The target is an HPt domain-containing protein from Robertkochia.

Target sequence: MNTTDKTQRVNILKLFEYCLNDRENLKELLELLNERVEEFLASARMYLKAKDRFSIARVSHRLRNSLLMIEARGLLDFLDVIEHECQQLDSIVFLEKLLEDFEAEYRLVQADIQQQMKRLYA

Starting nanobody, numbered sequentially like the target: QVQLQESGGGLVQAGGSLRLSCAASGTIFNILAMGWYRQAPGKERELVAGITDDGNTGYADSVKSRFTISRDNAKNTVYLQMNSLKPEDTAVYYCAADDDSNNGNFYWGQGTQVTVSS

Predicted structure:
Amino acid sequence: MNTTDKTQRVNILKLFEYCLNDRENLKELLELLNERVEEFLASARMYLKAKDRFSIARVSHRLRNSLLMIEARGLLDFLDVIEHECQQLDSIVFLEKLLEDFEAEYRLVQADIQQQMKRLYA
Amino acid sequence: QVQLQESGGGLVQAGGSLRLSCAASGTIFNILAMGWYRQAPGKERELVAGITDDGNTGYADSVKSRFTISRDNAKNTVYLQMNSLKPEDTAVYYCAADDDSNNGNFYWGQGTQVTVSS
């Protein structure tokens, strides 16, 4: 085990290997991932206003595979709780808070990704 | 493209039952979720019930305990059993399918009319 496990929120090395260690391809895929998370946040908030808990659950479920590729454990844990809360009758208040907490973790993940990318270009 | 064909709508008296069916066809990658939405005249389309490919369900509060959604993955078909129908259930019911090809947006059926008379 290495010291990166103590500070990292994500691991982009598996995705880098899928890109055949092509740094520009990796950058493009991470930008696409960022767009998918932003779309998730916008969609989930729209569905929350419409009280469509099912659509919140399905877009959360869809995002999971992308986050697994970078081992974003904190975000994945939030998605698990979000999907669970979507099944509860009085979930709307909890869902609003969960989306806020997901977004806060996501901003920390973005910073971690940026740091890891700098190391690949150094 | 995914095409959706609804069936099972009609006229029924309050307290009665109907069963809606919706079959998906066309170019299908992976239908993650299917469901039913409804729209009464002058109102916005609203969720009725949805089901994921792994069996998780969601229901609008207004229909919980009266409606049951189920899915036959082999036939790419979703069903809505509607019991204890009320006049406020009167609407056009639309089938929706979330296939991987459509970026989290639903494909929609043409709709089937459900009318509940008092």

All structures and binding effects described here are computed predictions, and none is an experimental measurement.

## Round 1: CDR2 and CDR3

Problem: Suppose we introduce D54→G, D100→E and N103→G into the binder. What happens to binding?

Solution: Predicted binding stays about the same, so the starting design remains the parent sequence. Binder position 54, in CDR2, has no stable contact before or after. In CDR3, E100 loses the salt bridge that D100 makes with target R62, while G103 comes just within reach of that arginine. The bridge may be dispensable, although the substitutions could be offsetting one another.

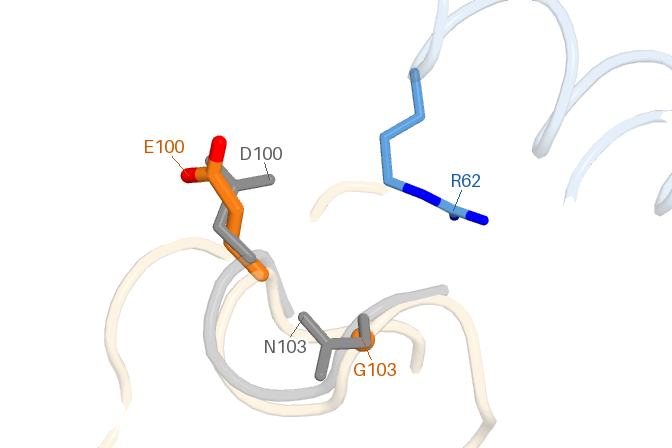
D100→E and N103→G near target R62, with old side chains in gray, new ones in orange and target residues in blue. Only one of the repeated predictions is pictured each time, with dashes for its possible hydrogen bonds; some don't hold up in repeat predictions, and the text doesn't count them.

## Round 2: Position 99

Problem: Does D99→E, in CDR3, reduce the binder's affinity?

Solution: Yes, predicted affinity falls, and we keep D99. This aspartate has no steady partner on the target, yet lengthening it by a methylene leaves the binder without a reliable placement. The contacts do not explain why.

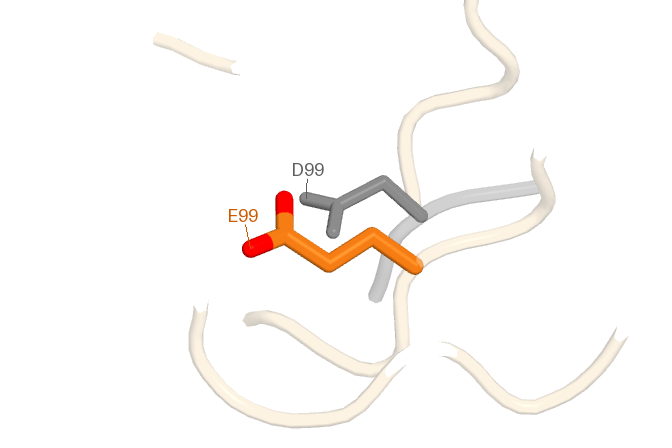
D99→E, with no target residue close enough to draw.

## Round 3: Position 98

Problem: What is your view: does D98→E, also in CDR3, make the binder stick better?

Solution: No, modelled binding gets worse, and D98 stays. It lies against target R58 and forms salt bridges with R58 and R62, whereas the glutamate variant has no convincing bound arrangement. Both residues are acidic, so matching the arginines' charge is apparently not enough.

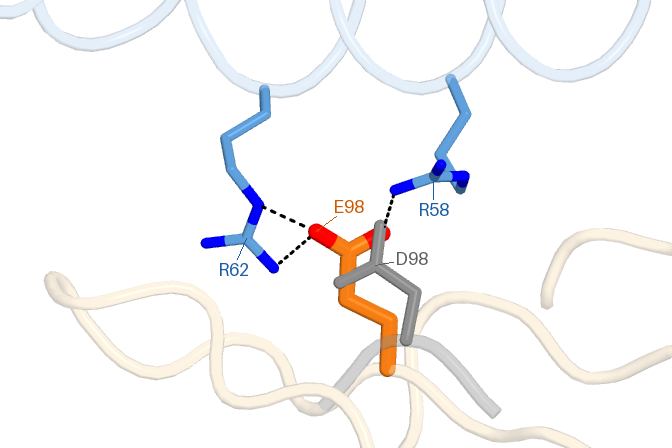
D98→E beside target R58 and R62.

## Round 4: Position 100

Problem: Would D100→N be likely to compromise the binder's hold?

Solution: Unlikely; the predicted hold is about the same, and the parent sequence stands. The neutral amide replaces the salt bridge to target R62 with a hydrogen bond, suggesting that a negative charge is optional here.

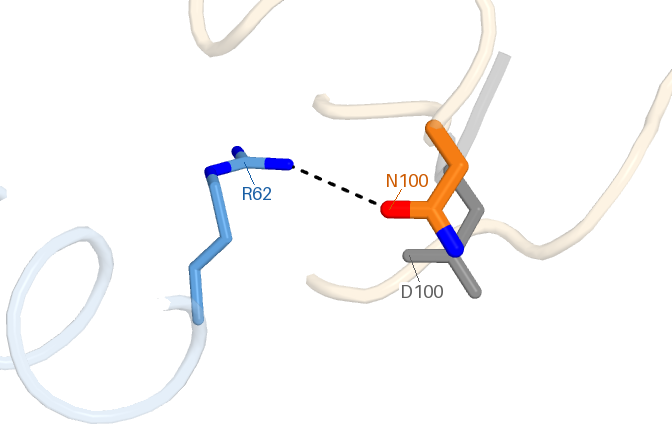
D100→N beside target R62.

## Round 5: Positions 58, 100 and 106

Problem: Do G58→V, D100→E and F106→L together raise, lower or preserve binding?

Solution: They raise predicted binding, and all three enter the parent sequence. In CDR2, G58 only grazes target F54, but valine settles against target R53, F54, C86 and Q87. In CDR3, E100 trades the salt bridge to target R62 for a backbone hydrogen bond, and L106 rests on target R58 as the phenylalanine does. Binder T52 loses its packing against target F54.

Valine's added nonpolar surface is a plausible source of the gain, but this round cannot separate the three effects.

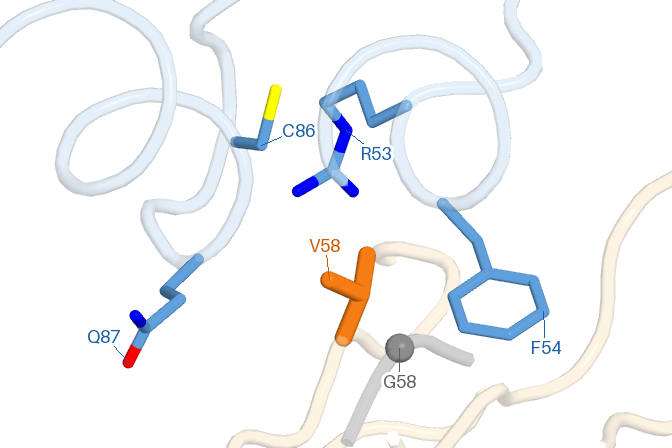
G58→V among target R53, F54, C86 and Q87.

## Round 6: Positions 50, 51 and 105

Problem: Relative to the parent sequence, is a variant with G50→E, I51→A and N105→A tighter or looser?

Solution: It is predicted to be far looser, and we discard it. In the parent sequence, CDR2 residues G50 and I51 lightly touch target F54, and N105 in CDR3 has no lasting contact. The variant cannot be placed with confidence. Crowding at position 50 or lost internal support from I51 could each contribute.

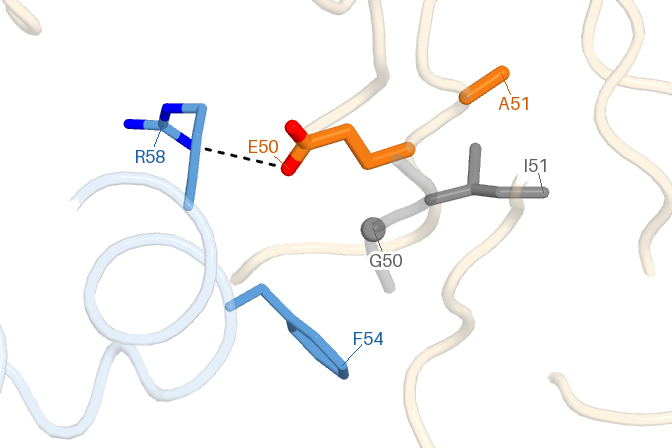
G50→E and I51→A near target F54 and R58.

## Round 7: Position 58

Problem: Say we make V58→I. What happens to binding?

Solution: Computed binding increases, and I58 is carried forward. Isoleucine meets the same target residues as valine: R53, F54, C86 and Q87. Framework residue Y37 also gains packing against target F54. The slightly larger hydrophobic side chain probably fills this patch more completely.

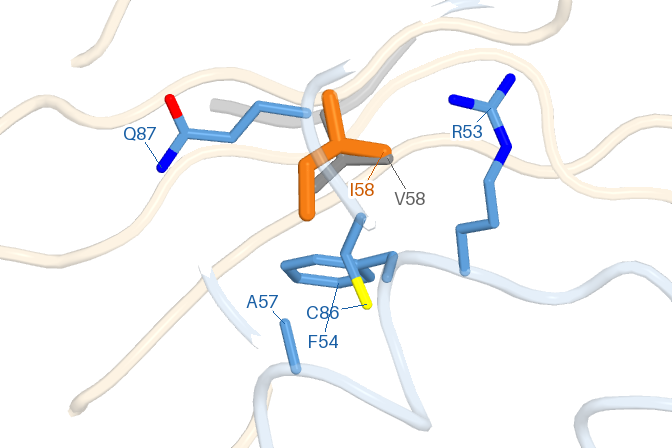
V58→I with target R53, F54, A57, C86 and Q87.

## Round 8: Position 50

Problem: Does G50→M reduce affinity for the target?

Solution: Yes, predicted affinity drops sharply, so glycine stays. G50 just brushes target F54, and with methionine no dependable complex emerges. Because this substitution comes alone, it suggests that there is little room for a side chain here.

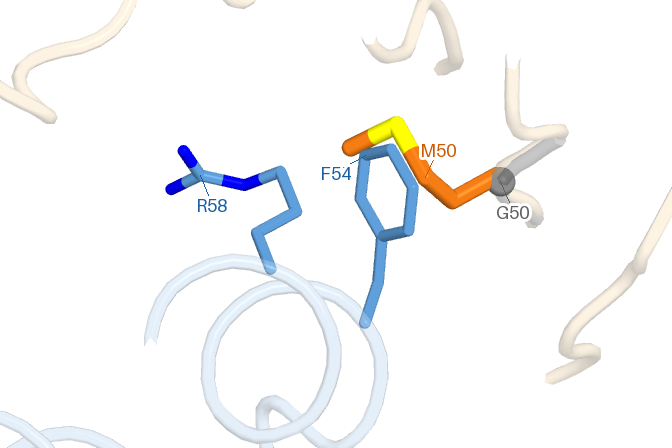
G50→M laid onto the parent sequence's pose, near target F54 and R58.

## Round 9: CDR1 and CDR3

Problem: What would you say: do L32→F, G35→Y and L106→R make the binder stick better?

Solution: No, modelled binding is much worse, and none is kept. In the parent sequence, CDR1 residues L32 and G35 skim target R62 and F54 respectively, while L106 leans on target R58. The variant's placement is uncertain. R106 might repel target R58, or Y35 might crowd target F54, but we cannot single out a cause.

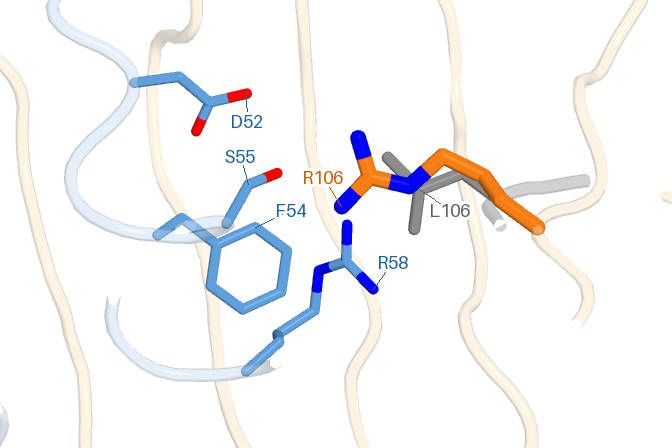
L106→R laid onto the parent sequence's pose, near target D52, F54, S55 and R58.

## Round 10: Position 32

Problem: Is L32→W likely to compromise the hold on the target?

Solution: Unlikely; the hold is predicted to tighten, and W32 joins the parent sequence. Where leucine hardly reaches target R62, tryptophan lies against target R58 and H61 and hydrogen-bonds to H61. Its indole offers both a broad face and an NH donor, which seems to suit this stretch of helix.

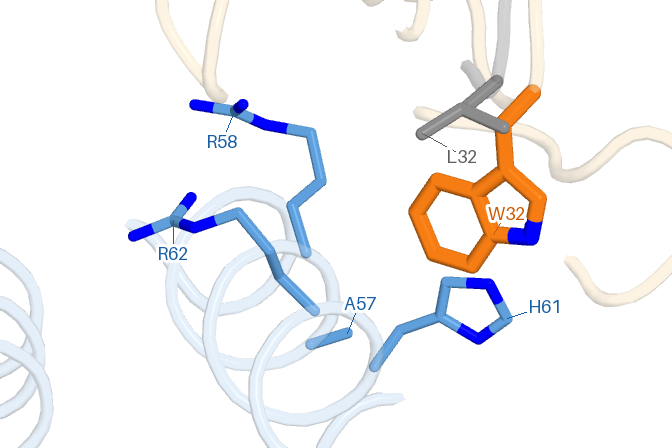
L32→W beside target A57, R58, H61 and R62.

## Round 11: Positions 50, 57 and 106

Problem: Does combining G50→F, T57→R and L106→I raise, lower or preserve binding?

Solution: It greatly lowers predicted binding, so the parent sequence stands. F50 now presses on target F54, R57 grazes target Q87 as threonine does, and I106 keeps the contact with target R58. Binder W32 even gains packing on target F54, and E100 a hydrogen bond to target H61.

These contacts do not account for the loss. Round 8 makes bulk at position 50 a suspect, though the other substitutions may share the blame.

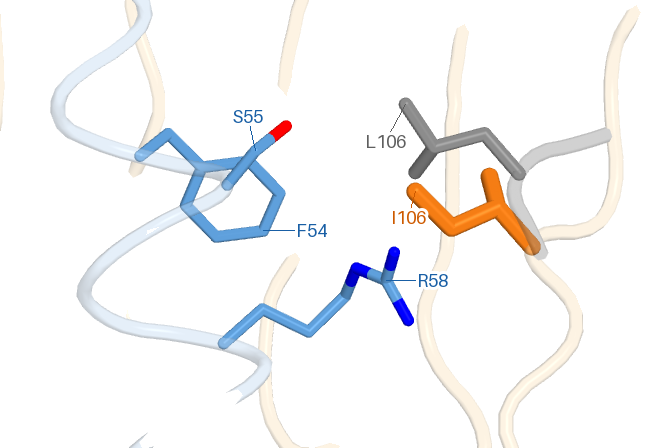
L106→I near target F54, S55 and R58.

## Round 12: Position 33

Problem: Is the A33→R variant a tighter or a looser binder than the parent sequence?

Solution: Much looser, by prediction, and we retain A33. This CDR1 alanine sets its methyl group against target F54, while arginine yields no trustworthy pose. A long cationic side chain probably fits poorly beside that ring and the nearby target R58.

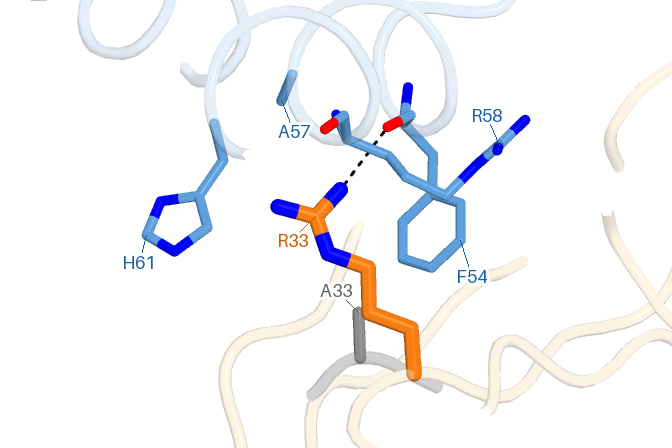
A33→R near target F54, A57, R58 and H61.

## Round 13: Position 32 again

Problem: If we introduce W32→D, what happens to binding?

Solution: Computed binding falls steeply, and W32 stays. Aspartate gives up the packing on target R58 and H61, along with the hydrogen bond, and finds no stable partner. New packing between binder D61 and target L89 does not compensate. Even near an arginine, reach and surface appear to matter more here than opposite charge.

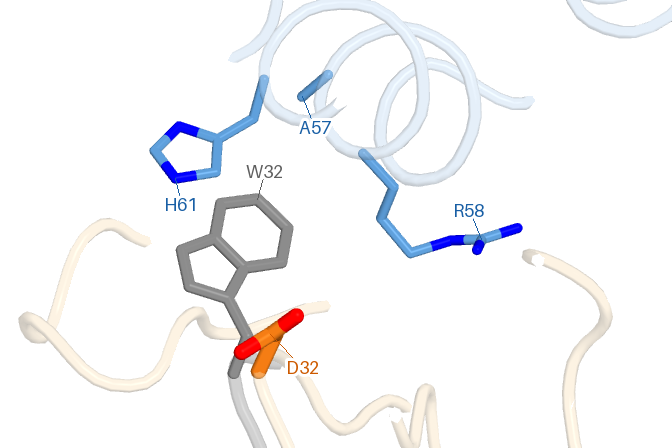
W32→D beside target A57, R58 and H61.

## Round 14: Position 104

Problem: Does G104→L, in CDR3, reduce affinity?

Solution: No, predicted affinity seems steady, and the parent sequence keeps G104. Leucine preserves the backbone hydrogen bond to target R58 and adds packing against target V59 and R62. Binder N103 also gains a backbone hydrogen bond to R62. There seems to be room for a side chain, but the extra contacts bring no clear benefit.

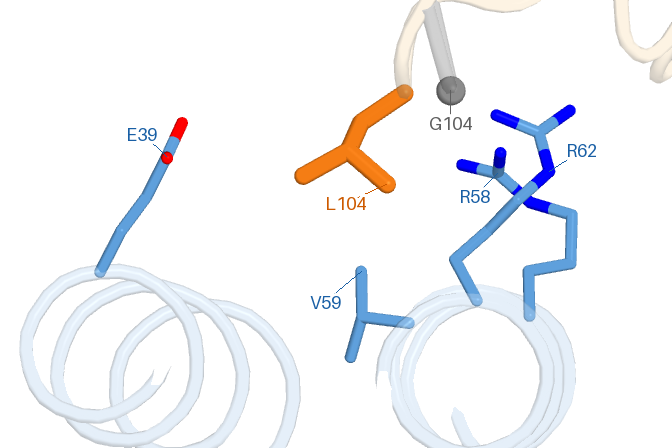
G104→L with target E39, R58, V59 and R62.

## Round 15: Position 98 again

Problem: In your view, does D98→Y make the binder stick better?

Solution: No, modelled binding stays roughly where it is, and D98 remains. Tyrosine loses the salt bridge to target R58 but still lies against it. Meanwhile, binder W32 gains packing on target A57, and E100 a hydrogen bond to target H61, which may offset the loss. Since a large neutral residue is tolerated, neither size nor charge alone explains the glutamate result in round 3.

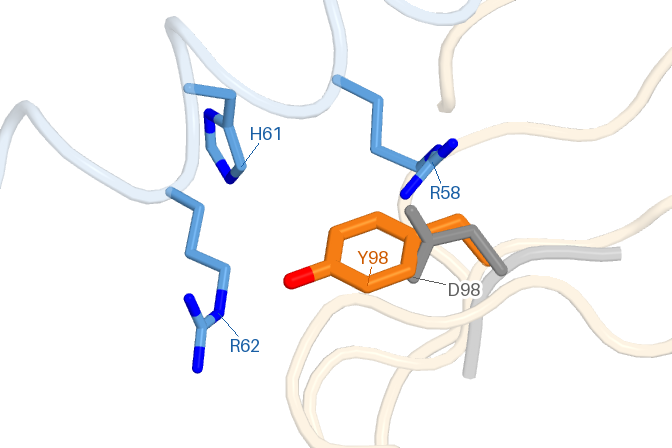
D98→Y beside target R58, H61 and R62.

## Round 16: Position 58 again

Problem: Would I58→D be likely to compromise the binder's hold?

Solution: Yes, the predicted hold is far weaker, and we keep I58. Aspartate forms a salt bridge with target R53 but sacrifices the packing on R53, F54, C86 and Q87. In the framework, Y37 and L47 lose their packing on target F54 and D52 respectively, and D61 loses its hydrogen bond to the backbone of target D90. A charge pair appears to be a poor replacement for hydrophobic fit here.

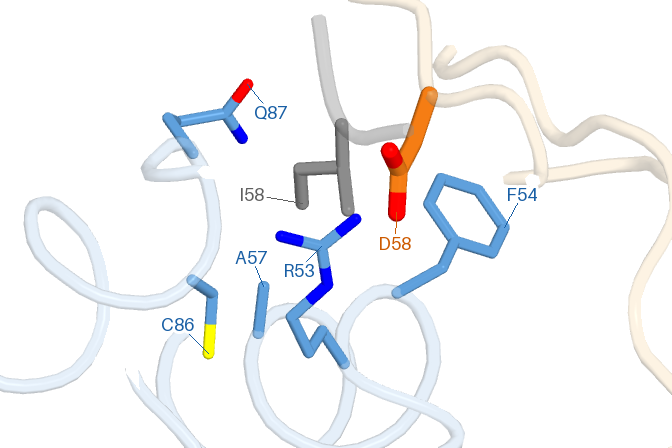
I58→D among target R53, F54, A57, C86 and Q87.

## What this target wants

The best design carries L32→W, G58→I, D100→E and F106→L. It is predicted to bind far better than the start, with a confidently modelled interface.

Final sequence: QVQLQESGGGLVQAGGSLRLSCAASGTIFNIWAMGWYRQAPGKERELVAGITDDGNTIYADSVKSRFTISRDNAKNTVYLQMNSLKPEDTAVYYCAADDESNNGNLYWGQGTQVTVSS

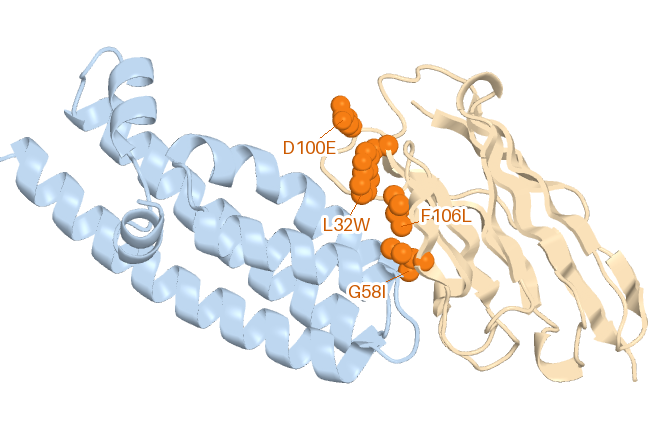
The final complex, with the target in pale blue, the binder in pale orange and side chains that differ from the start as orange spheres.

The predictions favor close, largely nonpolar packing around target F54, supplied by binder A33, Y37, L47 and I58. Position 58 does best with a branched hydrophobic residue, isoleucine ahead of valine. Position 32 favors tryptophan, which spans target R58 and H61. Polar framework contacts border this patch: Y37 hydrogen-bonds to target D52 and S55, and D61 pairs with target R53.

CDR3 meets target R58 through D98, L106 and the backbone of G104. The predictions allow some freedom in this loop, including tyrosine at 98, asparagine at 100 and leucine at 104, but disfavor glutamate at 98 or 99. They favor keeping binder positions 33 and 50 small, and avoiding aspartate in place of the packing residues at 32 and 58, however inviting the target's arginines look.